Designing a minibinder against Neorickettsia pyridoxamine 5'-phosphate oxidase

The binder covered a stretch of this oxidase where strands carrying nonpolar side chains lay between acidic loops and a cluster of arginines and lysines. All structures and binding outcomes here were computed, and none was measured in an assay.

Target sequence: MHSNPVTQFILWQNSINVPDKTAAILSTCTKAGIPSARTVLIKDVNDDGFTFYTNVNSNKGKNLRENPKAAMVFYWDSKQVTVRGDVYLAEKEKADAYFNLRPRRSKAITALSKQSQELKDEDLFLKEIQELEDSTNEIERPEHWEGFRLKPDSMEFFIADKYRLNKRFLYTLQPDETWKISRLYP

Starting binder, 65 residues: GRLPFSEFMKEFREMSGINPQPPVVFLLQQYYYGIIDDDDRDALIELLEKMGDIYDKVLELVEKR

The predicted pose of the binder on its target:
Amino acid sequence: MHSNPVTQFILWQNSINVPDKTAAILSTCTKAGIPSARTVLIKDVNDDGFTFYTNVNSNKGKNLRENPKAAMVFYWDSKQVTVRGDVYLAEKEKADAYFNLRPRRSKAITALSKQSQELKDEDLFLKEIQELEDSTNEIERPEHWEGFRLKPDSMEFFIADKYRLNKRFLYTLQPDETWKISRLYP
Amino acid sequence: GRLPFSEFMKEFREMSGINPQPPVVFLLQQYYYGIIDDDDRDALIELLEKMGDIYDKVLELVEKR
């Protein structure tokens, strides 16, 4: 196990041959302690944390603006990674770059989507998506699509073993900003 | 979708050649039962397009019948 848990995460992610390896379950809660969870796609991982983009007016966006704490779980076959920490807004300059890397159909859907409004005509919406996708128009990032970054203070690496003991390695950020590694019981 | 979700997942795996992990299975289940919100649906669509541009095939599979 690497001494830096973010480096260890990247080593594991690069070794995994699954097409959905950027997906994580993200948990958030209100200040009143009302929890919720959903899947997010992690766009960037570095020493500053785990970055994802979402509609800031969604339930997760509202939770994080009110109470900037989260956990996320990655599932990679026999391996799992749990991340916990504080959440910050990502730099807006990078938001356009990450939006522009998305598949064109995804960009069209995001640009035409009216989050939390009634979808009255699915066939019309699908047609508008197709027309925008087929056009040569630049698809701009909508203002409500912004980034959050989870800065880890705890990371757990889990290795399942159906014939032997499961392995659990807990990284805990220390006051001096070094990481303590503890091997947990299975 | 009138198929059981397990049969939908069997057809998904056969069509795509992909065995998705639990976070994506969860998104597919929400989509299959029509309880997915727009932000989660956006995440699913992005994944399916990266997996070989299969969103339209998945939509047809859900609407089958």
């Amino acid at each position: 196990m690497h001494s830096n848990p973010v480096t260890q995460f990247i080593l594991w992610q690069n070794s995994i041959n699954v097409p959905d390896k950027t997906a994580a379950i993200l948990s958030t809660c209100t200040k009143a302690g009302i929890p919720s969870a959903r899947t997010v796609l992690i766009k960037d991982v570095n020493d500053d944390g785990f970055t994802f983009y979402t509609n800031v007016n969604s339930n997760k966006g509202k939770n994080l603006r009110e109470n900037p704490k989260a956990a996320m779980v990655f599932y990679w076959d026999s391996k799992q990674v749990t991340v916990r920490g504080d959440v910050y807004l990502a730099e807006k300059e990078k938001a356009d770059a990450y939006f522009n890397l998305r598949p064109r159909r995804s960009k069209a859907i995001t640009a035409l989507s009216k989050q939390s409004q009634e979808l009255k005509d699915e066939d019309l919406f699908l047609k508008e998506i197709q027309e925008l996708e087929d056009s040569t128009n630049e698809i701009e990032r909508p203002e409500h699509w912004e980034g959050f970054r989870l800065k880890p203070d705890s990371m757990e690496f889990f290795i399942a073993d159906k014939y032997r003991l499961n392995k659990r390695f807990l990284y805990t950020l220390q006051p001096d900003e070094t990481w303590k590694i503890s091997r947990l019981y299975p | 979708g009138r198929l059981p979700f397990s049969e939908f997942m069997k057809e998904f795996r056969e069509m795509s050649g992909i065995n998705p992990q639990p976070p994506v299975v969860f998104l597919l289940q929400q989509y299959y039962y029509g309880i997915i919100d727009d932000d989660d649906r956006d995440a699913l669509i992005e994944l399916l397009e990266k997996m070989g541009d299969i969103y339209d095939k998945v939509l047809e599979l859900v609407e089958k019948r």

At the start, a binder loop and helix 2 lay against target V18 to I25 and Y75 to D77. Helix 3 crossed target R38 to K43 and reached K60 and R102 to T110. Each round made substitutions in the running best binder and was compared with it.

1. Q21S and K50R came first. Binder Q21, in the loop, touched target V18, D20, Y75 and W76 and hydrogen-bonded to D77. Binder K50, in helix 3, lay against target P103, near the like charge of K43. The variant's predicted grip was about as tight as before, so the starting design stayed. S21 bonded only to target D20, and R50 left P103 while remaining near K43. The new serine hydrogen bond may have offset the losses.

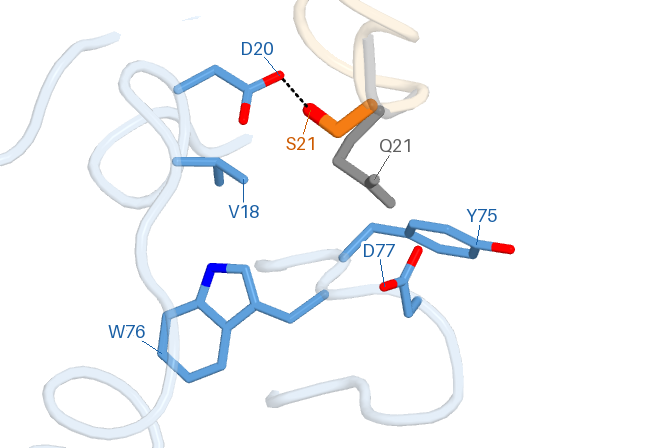
Q21S beside target V18, D20 and Y75 to D77, with the old side chain gray, the new one orange and target residues blue. Here and below, any dashes link polar atoms that lie close in one sampled model; the text goes by what most predictions agree on, which may be fewer bonds.

2. R41N replaced a helix 3 arginine that had no lasting contact with the target. Predicted binding held, and the substitution was set aside. Asparagine made no contact either, which probably explained the indifference.

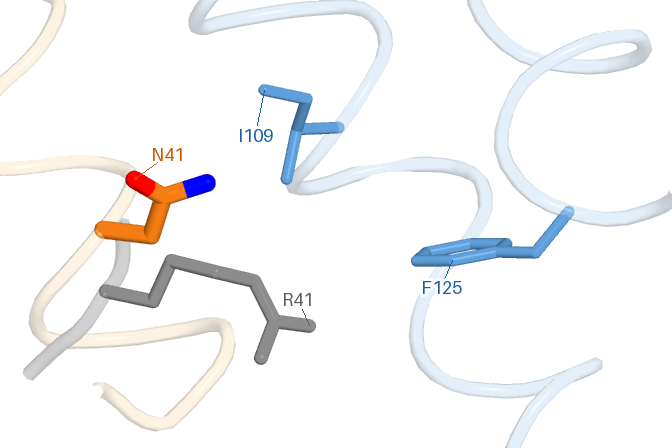
R41N with target I109 and F125.

3. P23A and A43D were paired. Binder P23, in helix 2, rested on target A23, A24, I25 and Y75, with a backbone hydrogen bond to T39. Binder A43, in helix 3, touched target L41. Predicted affinity stayed near the running best, and neither was kept. The new alanine retained only target I25 and the backbone bond, while the aspartate still touched L41. Binder Q21 traded target Y75 and D77 for further bonds to D20, perhaps in compensation.

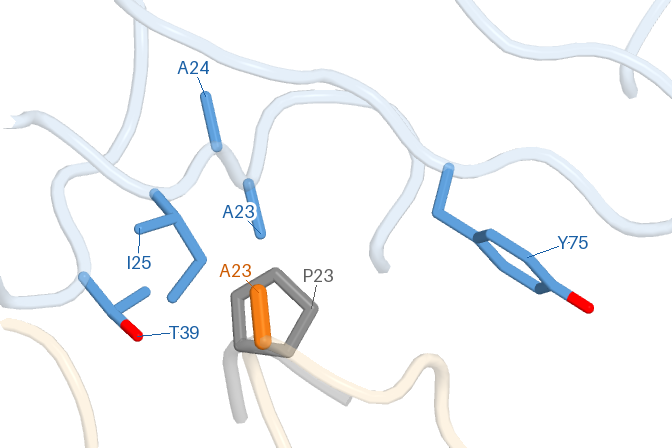
P23A among target A23, A24, I25, T39 and Y75.

4. R41N returned with M51Y. Binder R41 had no steady partner, while M51, in helix 3, lay against target P19 and D20. The variant showed better predicted binding and became the running best. Y51 both touched and hydrogen-bonded to target D20, as a ring bearing a hydroxyl can. The binder shifted, and its D39 gave up a bond to target T54 for a salt bridge with R38 and a bond to the N59 backbone. Since R41N alone had been neutral, tyrosine was the likelier cause.

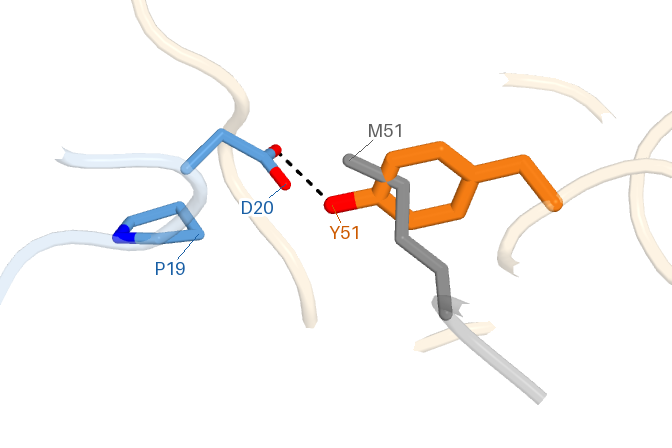
M51Y with target P19 and D20, the old binder laid onto the new pose.

5. Y51R replaced the tyrosine bonded to target D20. The predicted grip was far looser, and tyrosine stayed. The variant had no reliable placement on the target, so its contacts could not be read. Arginine can pair with aspartate, but opposite charge seemed insufficient here.

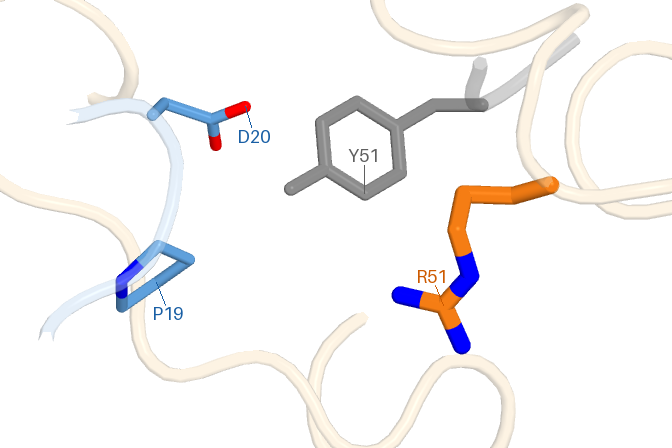
Y51R with target P19 and D20, the variant laid onto the earlier pose.

6. D39E lengthened a helix 3 side chain that formed salt bridges with target R38 and K60 and hydrogen bonds to the N59 and K60 backbone. Predicted binding worsened, and aspartate stayed. Glutamate made all the same contacts, so they did not explain the decline. Its extra methylene may have added strain or flexibility in a tight site.

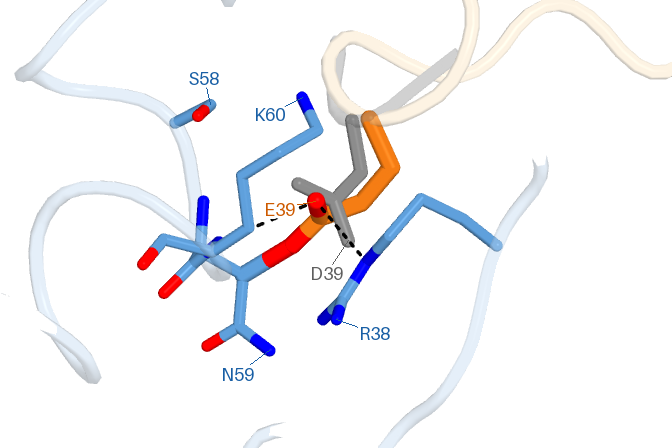
D39E among target R38, S58, N59 and K60.

7. F12W in helix 1 and L28F in helix 2 enlarged two residues without steady target contacts. Computed affinity hardly departed from the running best, and neither was adopted. Both new rings stayed off the target, consistent with that result, although binder P23 gained a contact with target T39.

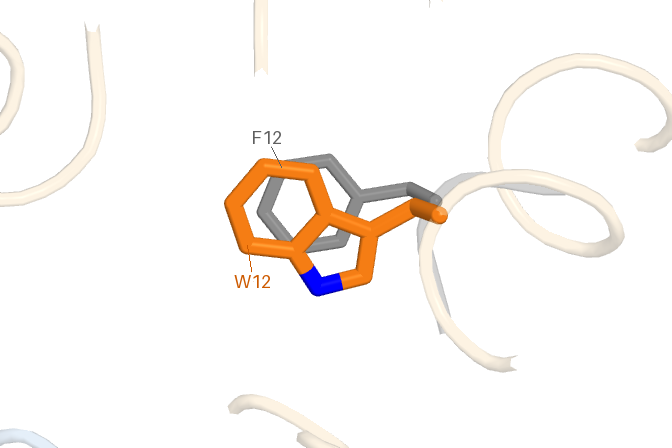
F12W, with no target residue close enough to draw.

8. P22S and I45F came together. Binder P22, in helix 2, rested on target Y75, and I45, in helix 3, on target S106 and I109. The variant showed much poorer predicted binding and was discarded. No dependable pose emerged. Serine may have loosened the start of the helix, or phenylalanine may have crowded the target, but their effects could not be separated.

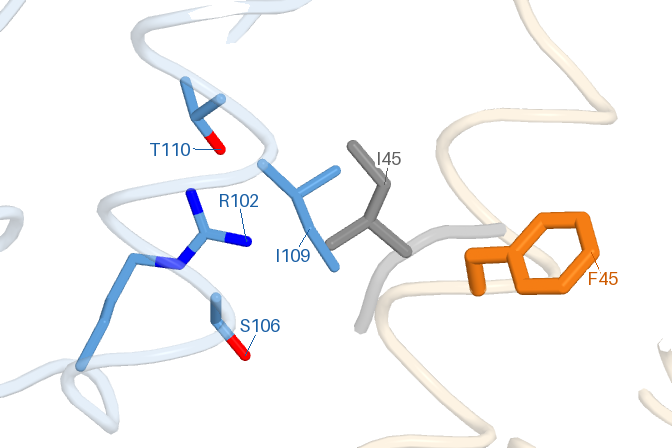
I45F with target R102, S106, I109 and T110.

9. N19G was paired with K50R. Binder loop residue N19 only grazed target P19, while binder K50 now formed a salt bridge with target D20. The modelled grip was looser, and both were dropped. Glycine still grazed P19 and arginine kept the bridge, but binder P23 lost target Y75. A more flexible loop was one possible reason, though neither substitution was tested alone.

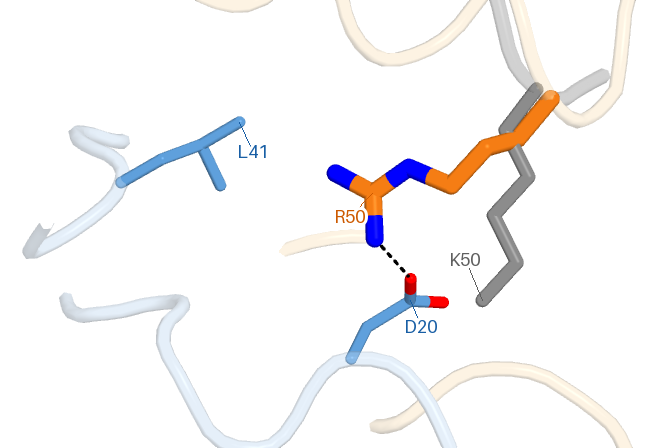
K50R with target D20 and L41.

10. F12W was joined by I35D, in the loop before helix 3. Neither old residue steadily touched the target. Predicted binding held, leaving the running best unchanged. The replacements also stayed clear of the target, so the added charge apparently found no partner.

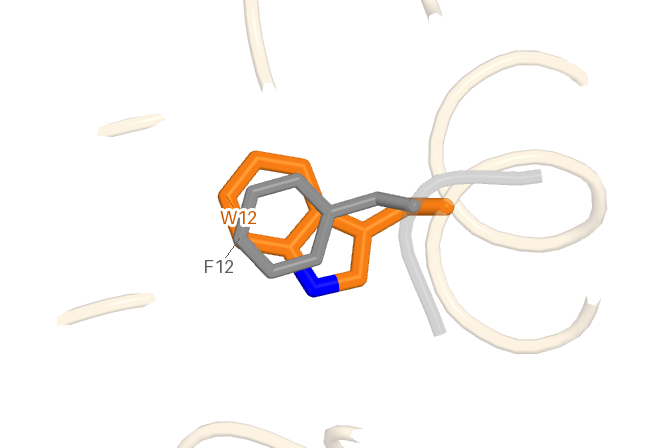
F12W, with no target residue within drawing range.

11. L28F and I35D were next combined, again at positions without regular target contact. Predicted affinity improved over the running best, and both were carried forward. Neither new residue engaged the target, although binder L47 gained a contact with target L41. Each had been neutral alongside F12W, so neither earned the credit alone. An indirect effect on the seating of helix 3 was plausible.

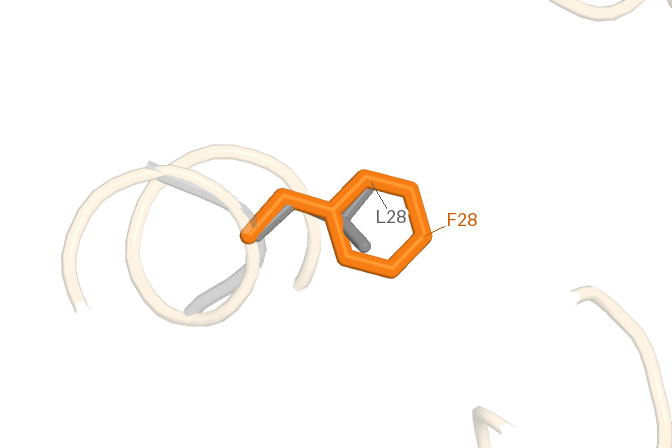
L28F, with no target residue near enough to show.

12. F12W was tried alone, replacing a phenylalanine that still lay off the interface. The variant showed essentially unchanged predicted binding and was not kept. Tryptophan likewise had no target partner, suggesting that either ring served here.

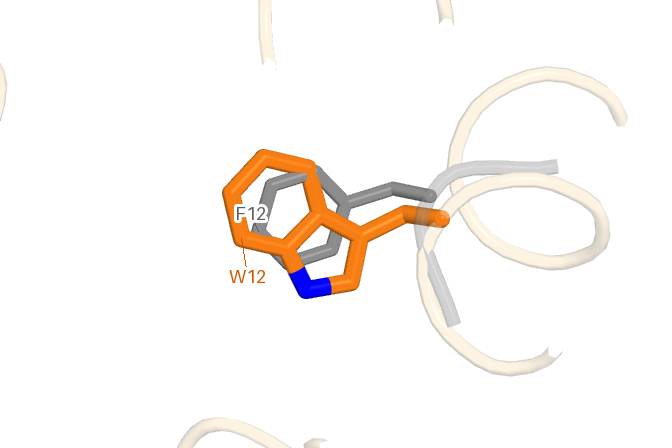
F12W, with no target residue nearby to draw.

13. P22A and P23A removed both helix 2 prolines, which together covered target Y75 and A23 to I25, with a backbone bond to T39. The predicted grip was far looser, so the prolines stayed. The variant could not be placed with confidence. P23A had been tolerated in round 3, on an earlier design, whereas both variants lacking P22 had fared badly. That implicated the rigid ring of P22 without isolating it.

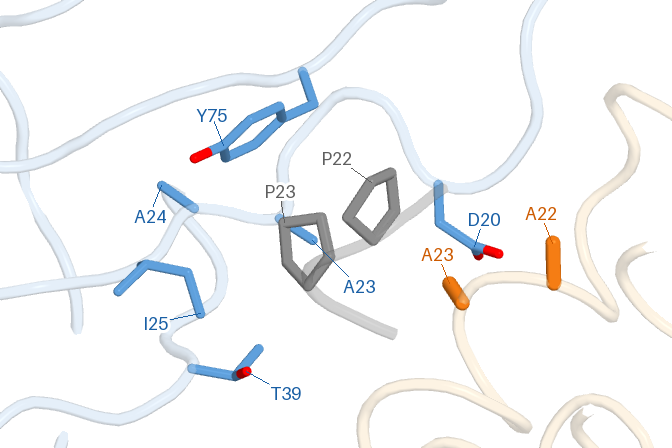
P22A and P23A with target D20, A23 to I25, T39 and Y75, the variant laid onto the earlier pose.

14. I36N changed a loop isoleucine just before helix 3 that had no steady target contact. Predicted binding improved, and this became the running best. Asparagine had no target partner either, and binder E46 lost a hydrogen bond to target Y98, so the contacts did not explain the gain. A polar residue may simply have suited this loop better.

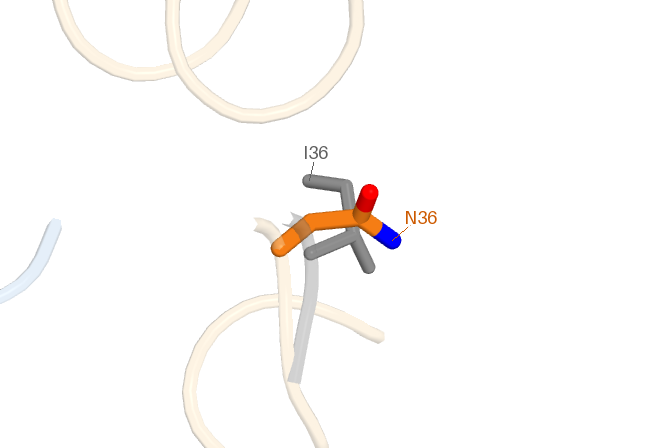
I36N, with no target residue close enough to show.

15. Y51E replaced the ring that lay against target D20 and hydrogen-bonded to it. Computed affinity fell far below the running best, and tyrosine was retained. Glutamate made no steady contact, binder K50 lost its bridge to D20, and binder A43 left target T39. Repulsion between the acids probably contributed. Since arginine had also fared badly, the site seemed to prefer a large uncharged side chain.

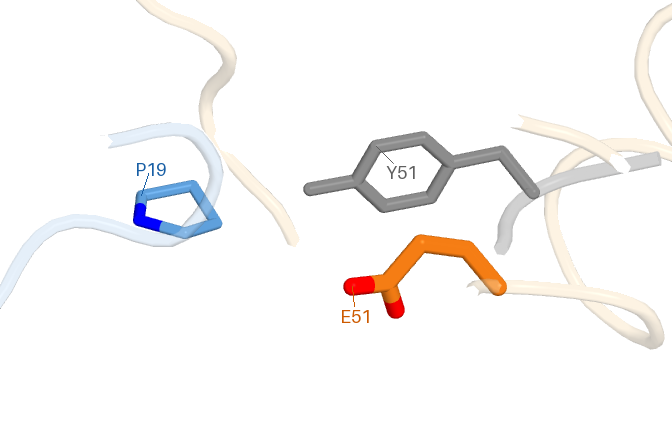
Y51E with target P19, the old binder laid onto the new pose.

16. F26L and L27M altered helix 2, where binder F26 rested on target I25 and binder L27 on target T39. The variant showed poorer predicted binding and was dropped. Methionine kept T39, but the new leucine only brushed I25 and T39, and binder D38 lost target S58. Reduced nonpolar packing was a plausible cause, though the methionine could also have mattered.

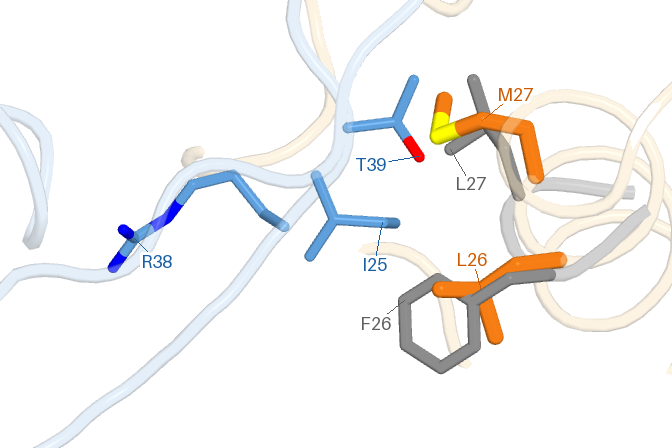
F26L and L27M with target I25, R38 and T39.

17. Q21H came with F26Q. Binder Q21 touched target V18 and bonded to the side chain and backbone of D77, while binder F26 covered target I25. The modelled grip was much looser, and neither was kept. Histidine touched target V18 and W76 and bonded to the Y75 backbone, losing D77. Glutamine scarcely reached I25, and binder P23 lost target A23, A24 and its bond to T39. New helix 3 contacts with target R102, Q115 and S116 apparently could not offset this loosening of helix 2.

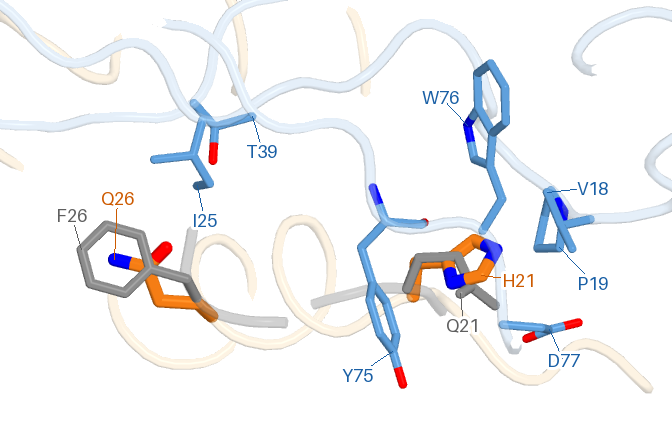
Q21H and F26Q with target V18, P19, I25, T39 and Y75 to D77.

18. V24H was paired with D39E. Binder V24, in helix 2, touched target D20, and binder D39 engaged target R38, N59 and K60. Predicted binding worsened sharply, and the running best stood. Histidine added a hydrogen bond to D20, but the pose shifted and E39 lost its steady contacts, with binder D38 now bridging to K60. D39E had been unfavorable alone, and histidine may have compounded this by displacing the binder.

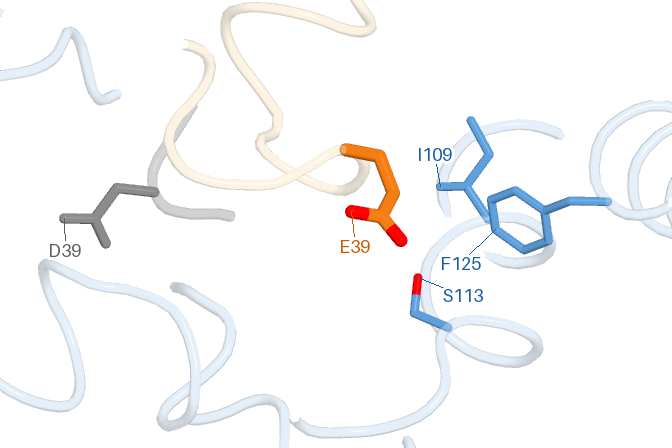
D39E with target I109, S113 and F125, the old binder laid onto the new pose.

The best design overall came from round 14 and carried L28F, I35D, I36N, R41N and M51Y. It was predicted to bind far better than the start, with a confidently modelled interface.

Final binder: GRLPFSEFMKEFREMSGINPQPPVVFLFQQYYYGDNDDDDNDALIELLEKYGDIYDKVLELVEKR

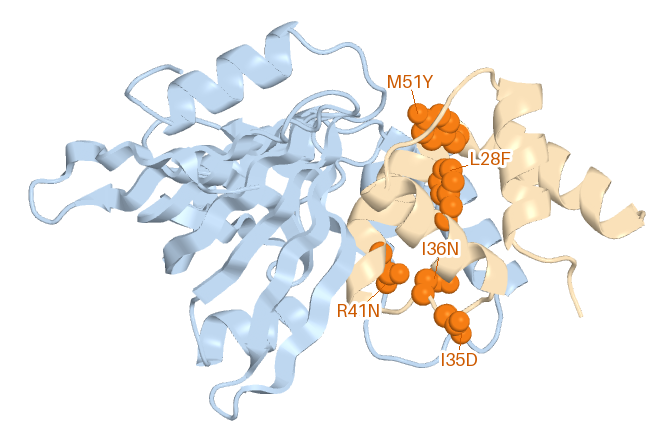
The final complex, with the target pale blue, the binder pale orange and side chains that differ from the start as orange spheres.

The predictions favored a binder that held three parts of this target. At target D20, they favored tyrosine at binder position 51, large, uncharged and able to donate a hydrogen bond, with K50 supplying a salt bridge. At target R38, N59 and K60, they favored a short acid, aspartate, at position 39. Over target A23 to I25 and Y75, they favored keeping the rings of binder P22, P23 and F26, although that evidence came from paired substitutions.

In the final model, binder Q21 also bonded to target D77, D42 to target T54 and W145, and E46 paired with target K43, while binder I45 and L47 covered target I109 and L41 respectively. Away from the interface, the predictions favored asparagine at 36 and the combination of F28 with D35. They argued against arginine or glutamate at 51, glutamate at 39, and combinations that removed P22 or F26.